Scientist: The target is heat shock factor-binding protein 1-like protein 1: MDTRGPETSGLDTLQDAAENLFQQLQEHFQALTATLTLRVEEMGHRIEDLQKNVTDLMVQAGIENSVKEQM

The starting minibinder is: SNDVKDEIKKILKSIVKIAEKLVKKQKSVIDLAEKVSDGSEESKKKIKDIKKIGKKDEKVKDDIVSEADSAIDILNN

In silico complex, binder last:
């Protein structure tokens, strides 16, 4: 406990606990954004692969009517 | 601080927007594959498999959106 007296000691302890909790929450949500970003990037890579596979399928079928679009 | 909270919310909203855009792009690619299909049984099987991947990715997007929206709601309170 703080040595500043009962009223201020209890308030300082609450402020320290609140600051620690807020820091932990911020770190948690920053980690969440990193995790969700990775999932979006993985999905994007799968979609890029899908586009390539569909283009290859159309070429094998002799179809060239689609626009070869840069991704 | 409010600046960090606002930055996190901004990133979460951007993640949602990108995930929704990617699913829309995937749907357009699948629709194109169906339209240019020769109708053979081999082509139909390939399109069916591609649609399964699309349904999985739509569910991944829904999960991302749900998690991001829940986090945004917590940060708003």
């Amino acid at each position: 406990m703080d040595t500043r007296g009962p009223e201020t000691s209890g308030l300082d302890t609450l402020q320290d606990a609140a600051e620690n909790l807020f820091q932990q929450l911020q770190e948690h949500f920053q980690a969440l954004t990193a995790t969700l970003t990775l999932r979006v990037e993985e999905m994007g890579h799968r979609i890029e692969d899908l586009q390539k596979n569909v283009t290859d399928l159309m070429v094998q079928a002799g179809i060239e009517n689609s626009v070869k679009e840069q991704m | 601080s409010n600046d960090v909270k606002d930055e996190i919310k901004k990133i979460l909203k951007s993640i949602v927007k990108i995930a929704e855009k990617l699913v829309k792009k995937q749907k357009s690619v699948i629709d194109l594959a169906e339209k240019v299909s020769d109708g053979s049984e081999e082509s139909k099987k390939k399109i069916k498999d591609i649609k399964k991947i699309g349904k999985k990715d739509e569910k991944v997007k829904d999960d991302i959106v749900s998690e991001a929206d829940s986090a945004i709601d917590i940060l708003n309170n």

Where do they meet?

Colleague: Two binder helices lie along a helical stretch of the target, covering a hydrophobic stripe that includes its F29, L36, V40, M43, I47, L50 and V54. Target R39 and R46 flank the stripe. All structures and outcomes here are computed, not measured, and may be mistaken.

Scientist: What does the replacement I64Y do in the first round?

Colleague: Binder I64, on the second helix, rests against target R39 and V40. The variant ranks worse, with no reliable placement on the target. The tyrosine ring may be too bulky here.

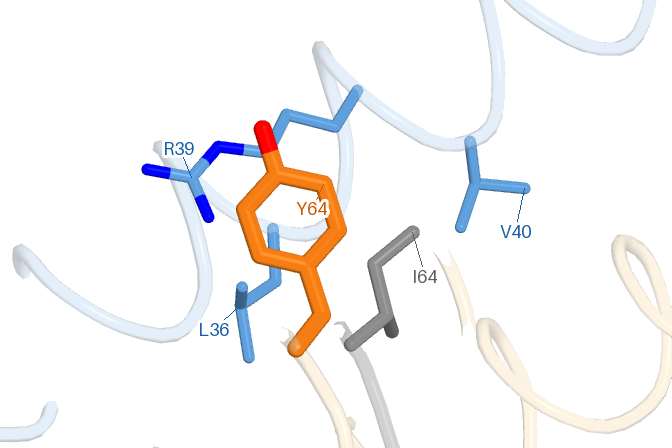
I64Y overlaid on the earlier pose near target L36, R39 and V40, with the old side chain gray, the new orange and target residues blue. These views use one predicted model apiece and draw its polar contacts as dashes; the discussion ignores those that don't recur across predictions.

Scientist: And I11N, on the first helix?

Colleague: Binder I11 contacts target T33. The ranking hardly moves, so isoleucine stays. Asparagine only grazes T33, suggesting that this contact contributes little.

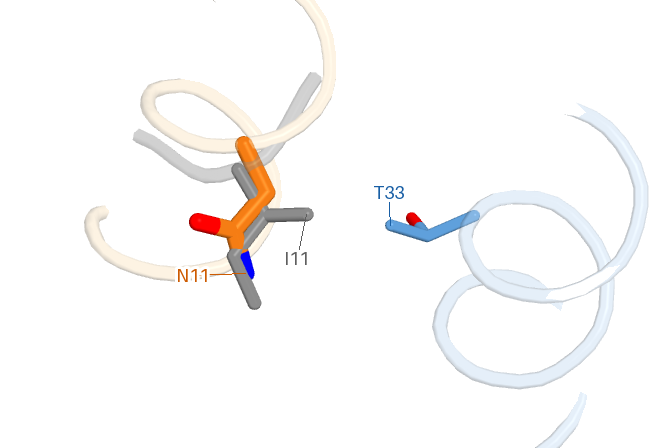
I11N beside target T33.

Scientist: What about I15S, L22Y and A71L together?

Colleague: Binder I15 meets target T33 and L36, L22 meets target M43, G44 and I47, and A71 meets target F29. Computed binding goes down, and the binder's position is uncertain. Lost hydrophobic surface or crowding could be responsible, but no replacement is isolated.

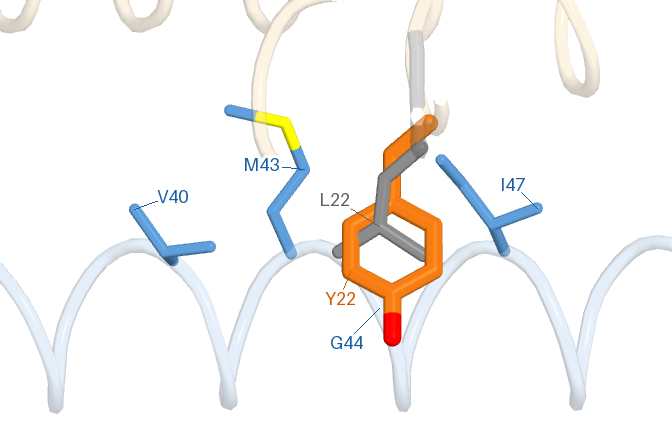
L22Y near target V40, M43, G44 and I47.

Scientist: How does I74L fare?

Colleague: Binder I74, near the second helix's end, touches target F29. The variant ranks about the same and is set aside. Leucine keeps the contact, so either shape seems acceptable.

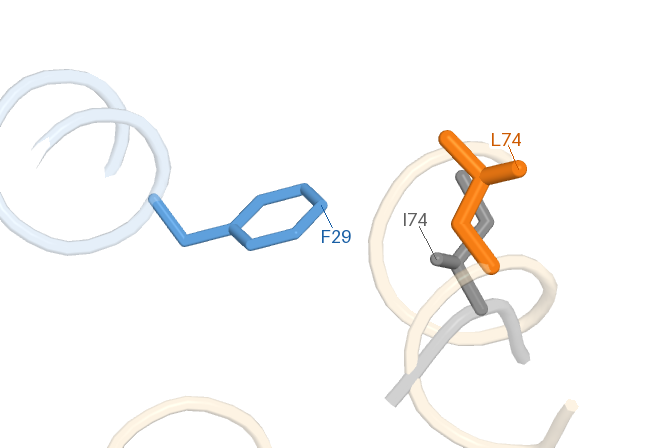
I74L beside target F29.

Scientist: What happens with I53Q?

Colleague: Binder I53, on the second helix, has no consistent target partner. This ranks better and becomes the working design. Glutamine just brushes target R46, too little to explain the gain, though a polar group may suit that charged edge.

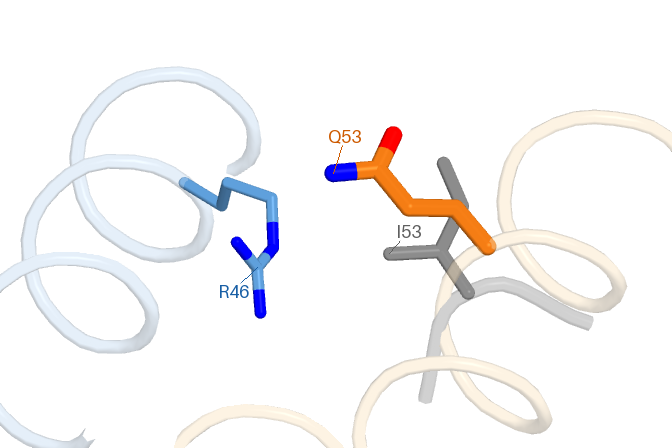
I53Q beside target R46.

Scientist: Suppose L12M, L32Y and I50V are added.

Colleague: The original residues touch target T33, M58 and L50, respectively. The combination ranks worse. All those contacts survive, and methionine also reaches target L32 and L36, so the contacts don't account for the decline.

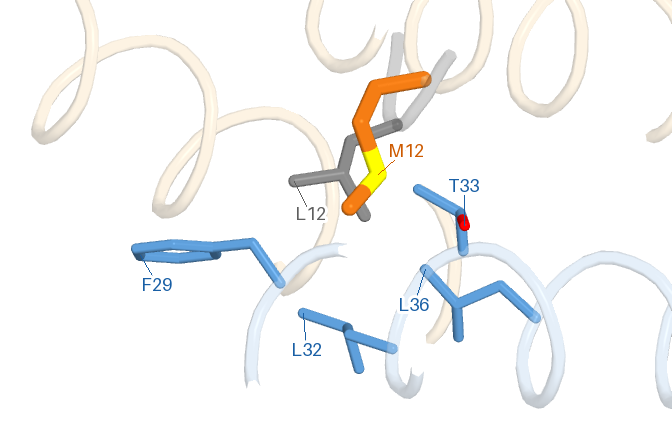
L12M near target F29, L32, T33 and L36.

Scientist: And the round with L22I, V23F and D57I?

Colleague: All three binder residues touch target M43. L22 also meets target G44 and I47, while D57 forms a salt bridge with target R46. Computed binding goes down sharply, and no dependable arrangement emerges. Isoleucine cannot keep the salt bridge, and phenylalanine may crowd M43, but their effects can't be separated.

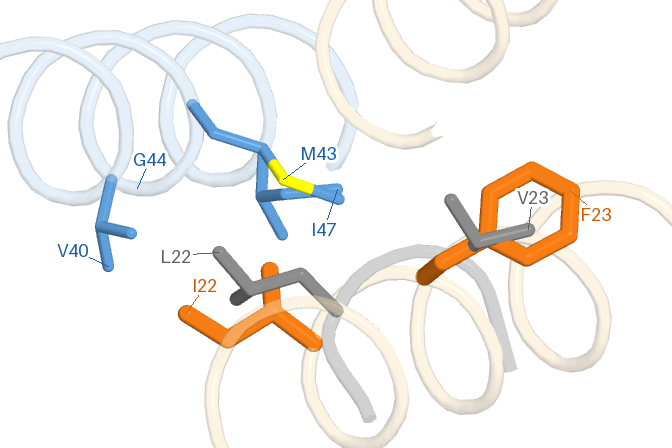
L22I and V23F near target V40, M43, G44 and I47.

Scientist: What does V29L do?

Colleague: Binder V29, on the first helix, sits against target L50 and V54. Leucine ranks far better and joins Q53 in the working design. It contacts target L50 and Q51. Its longer reach probably fits this space more snugly, and leucine generally favors a helix more than valine does.

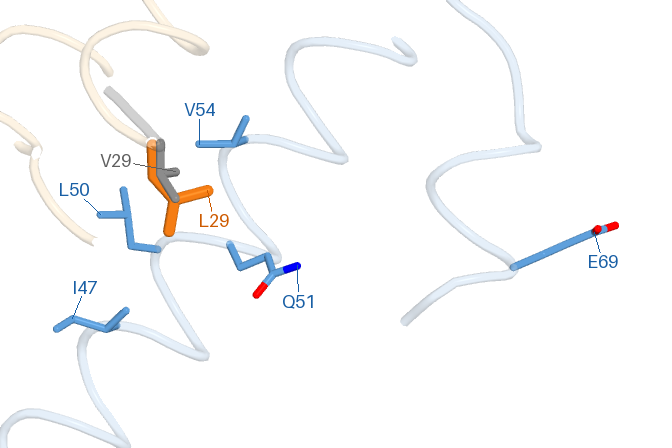
V29L near target I47, L50, Q51 and V54.

Scientist: How about I11S, L12W and D57N?

Colleague: Binder I11 and L12 touch target T33, and D57 pairs with target R46. Computed binding is essentially unchanged, so none is kept. Serine skims T33, while tryptophan hydrogen-bonds to it and reaches target F29 and L32. Asparagine trades the salt bridge for hydrogen bonds to target R46 and the backbone of target M43. With contacts shifting elsewhere too, gains and losses may cancel.

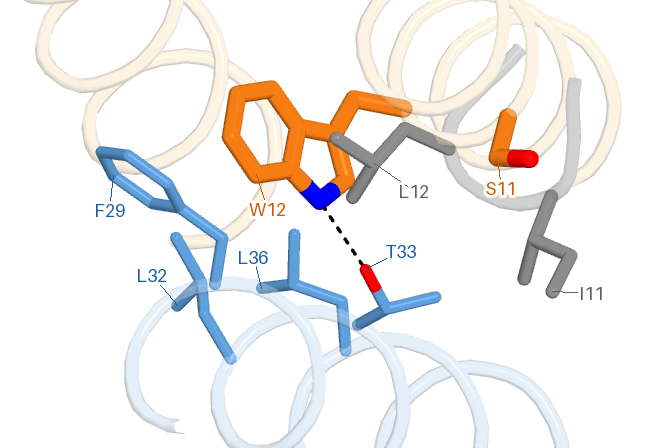
L12W and I11S near target F29, L32, T33 and L36.

Scientist: What of I8T, I50T and D57Y?

Colleague: Binder I8 covers target Q26, F29 and Q30, I50 meets target L50, and D57 pairs with target R46. Together the replacements rank worse. Binder T8 only grazes target F29 and T33, while T50 retains its contact. Tyrosine lies against target M43 and R46 and hydrogen-bonds to target E42. That may not repay the lost hydrophobic surface and salt bridge.

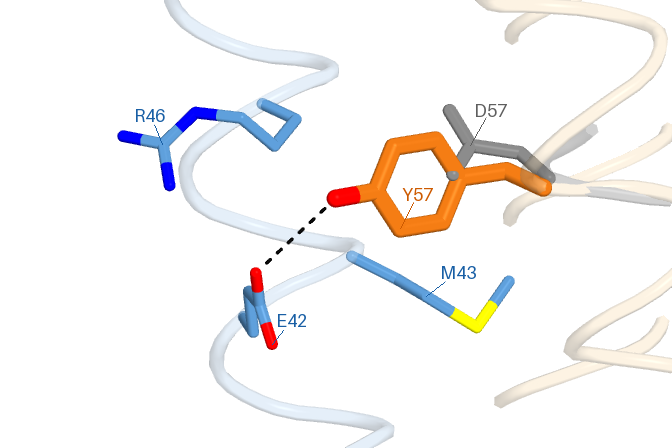
D57Y near target E42, M43 and R46.

Scientist: And A71E alone?

Colleague: Binder A71 sits against target F29. Computed binding goes down. Glutamate hydrogen-bonds to target H28 and touches target F29 and L32, but putting a charge among hydrophobic groups probably costs more than the bond returns.

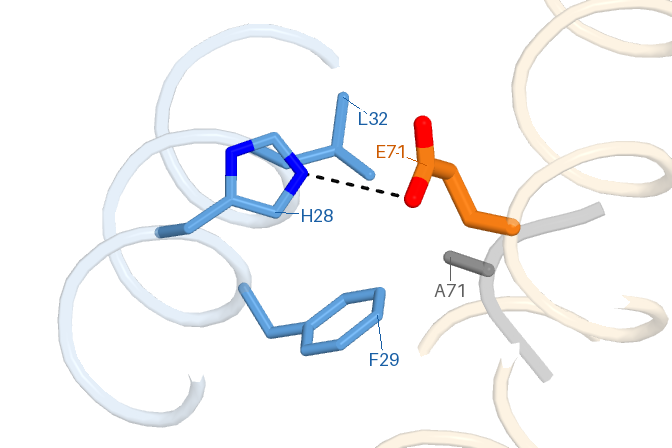
A71E near target H28, F29 and L32.

Scientist: What comes of Q26F?

Colleague: Binder Q26, on the first helix, lies against target I47 and L50. The variant ranks worse. Phenylalanine keeps both and adds target R46, while binder I64 loses target V40. The ring may nudge the helices out of their fit.

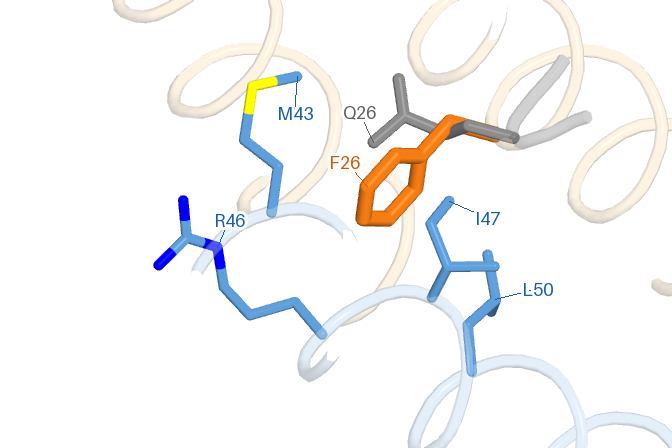
Q26F near target M43, R46, I47 and L50.

Scientist: How do I11S, I50M and E67K fare together?

Colleague: Binder I11 touches target T33, and I50 touches target L50. E67 meets target L36 and forms a salt bridge with target R39. Computed binding goes up, and all three enter the working design. Methionine spans target L50, N53, V54 and L57, while serine scarcely reaches T33. Lysine keeps the L36 contact but brings a like charge near R39, which now pairs with binder D63. Methionine's wider coverage is a plausible cause, though no variant isolates it.

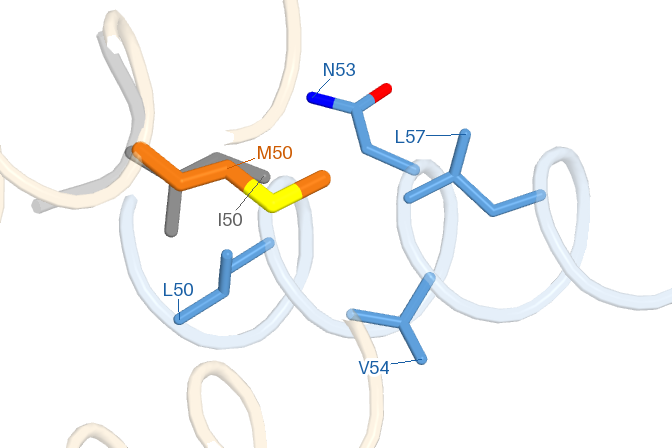
I50M near target L50, N53, V54 and L57.

Scientist: What about Q26S?

Colleague: Binder Q26 still contacts target I47 and L50. The ranking holds roughly level, and glutamine stays. Serine makes only glancing contact with either. Given the phenylalanine result, this position seems to tolerate shrinking more readily than added bulk.

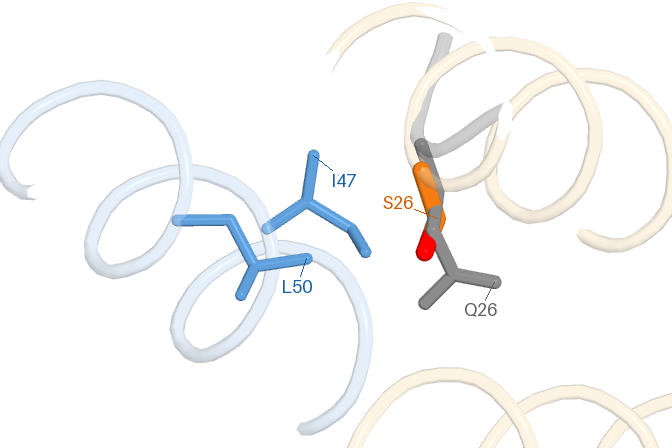
Q26S beside target I47 and L50.

Scientist: And I18L?

Colleague: Binder I18, on the first helix, leans on target V40. There is no appreciable change in rank, so it isn't adopted. Leucine touches the same residue and apparently does the same job.

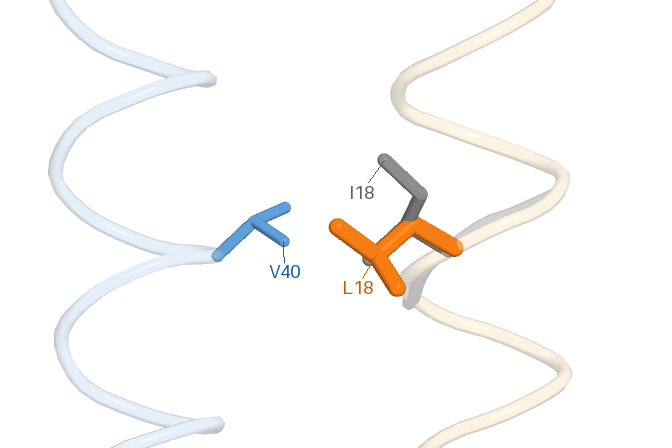
I18L beside target V40.

Scientist: What does L22N do?

Colleague: Binder L22 covers target M43, G44 and I47. Computed binding stays about where it was, and leucine remains. Asparagine retains only I47, so the other contacts seem dispensable. The earlier losses involving this position may reflect side-chain shape or the accompanying replacements.

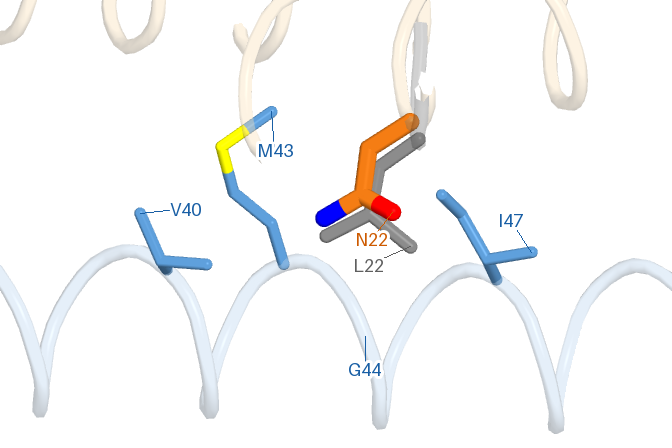
L22N near target V40, M43, G44 and I47.

Scientist: How does Q53R compare?

Colleague: Binder Q53 now rests against target R46. The two designs rank about equally, so glutamine is retained. Arginine leaves R46 and brushes target N53. Since glutamine outranks isoleucine and arginine matches glutamine, polarity may matter more here than a particular contact.

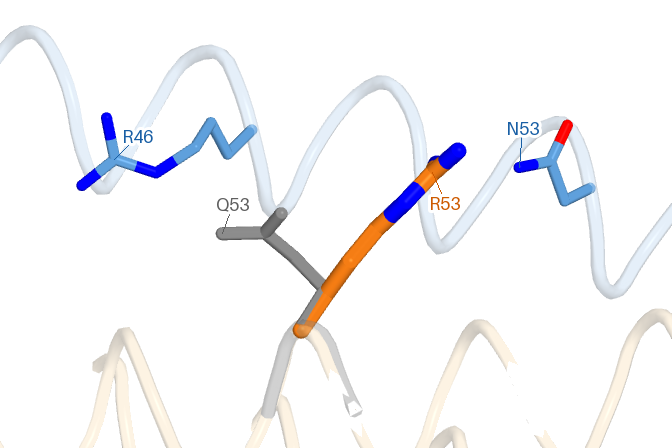
Q53R near target R46 and N53.

Scientist: And K67W, A68M and I74L?

Colleague: Binder K67 touches target L36 near target R39, A68 grazes that same leucine, and I74 meets target F29. This variant ranks far worse. Tryptophan turns to target F29 and L32, methionine finds no stable partner, and L74 keeps F29. Binder D63 and I64 both lose target R39. Since I74L alone is neutral in an earlier round, disruption by one or both larger residues seems likelier.

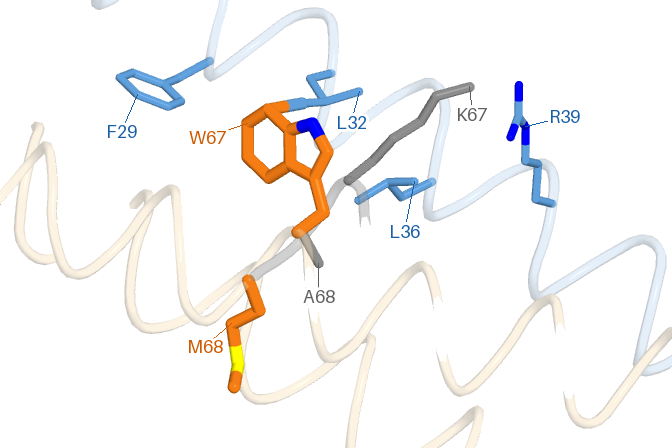
K67W and A68M near target F29, L32, L36 and R39.

Scientist: Which design ranks best overall?

Colleague: The one carrying I11S, V29L, I50M, I53Q and E67K, which ranks far better than the start: SNDVKDEIKKSLKSIVKIAEKLVKKQKSLIDLAEKVSDGSEESKKKIKDMKKQGKKDEKVKDDIVSKADSAIDILNN

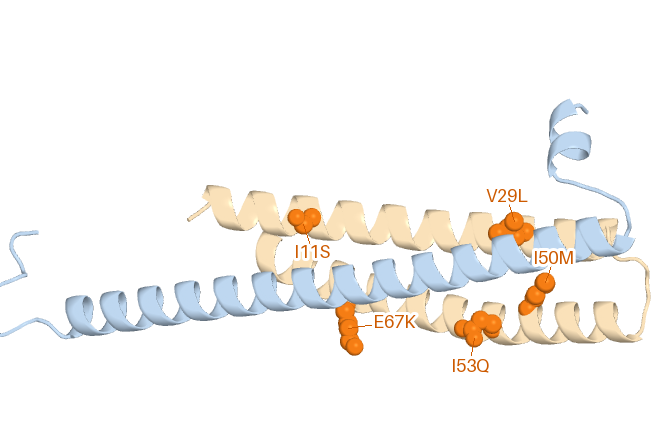
The final complex, with the target pale blue, the binder pale orange and side chains that differ from the start as orange spheres.

Scientist: So what does this target want from a binder?

Colleague: The predictions favor well-fitted aliphatic side chains around target L50. Leucine at binder position 29 has the clearest support, while methionine at 50 is supported only in combination. Along the rest of the stripe, binder I8, A71, I74 and L75 surround target F29, I15 covers target L36, and I18 and I64 meet target V40.

At the charged edge, they favor a polar residue at binder position 53. The best design also pairs its D57 and D63 with target R46 and R39, though neither salt bridge is tested alone. Binder positions 11, 22 and 26 each tolerate a small polar residue, and 18 and 74 accept leucine.

The predictions argue against aromatic bulk at binder positions 26 and 64, a negative charge at 71, and enlarging 67 and 68 together. Touching more of the target is not enough when a side chain's size or charge doesn't suit its surroundings.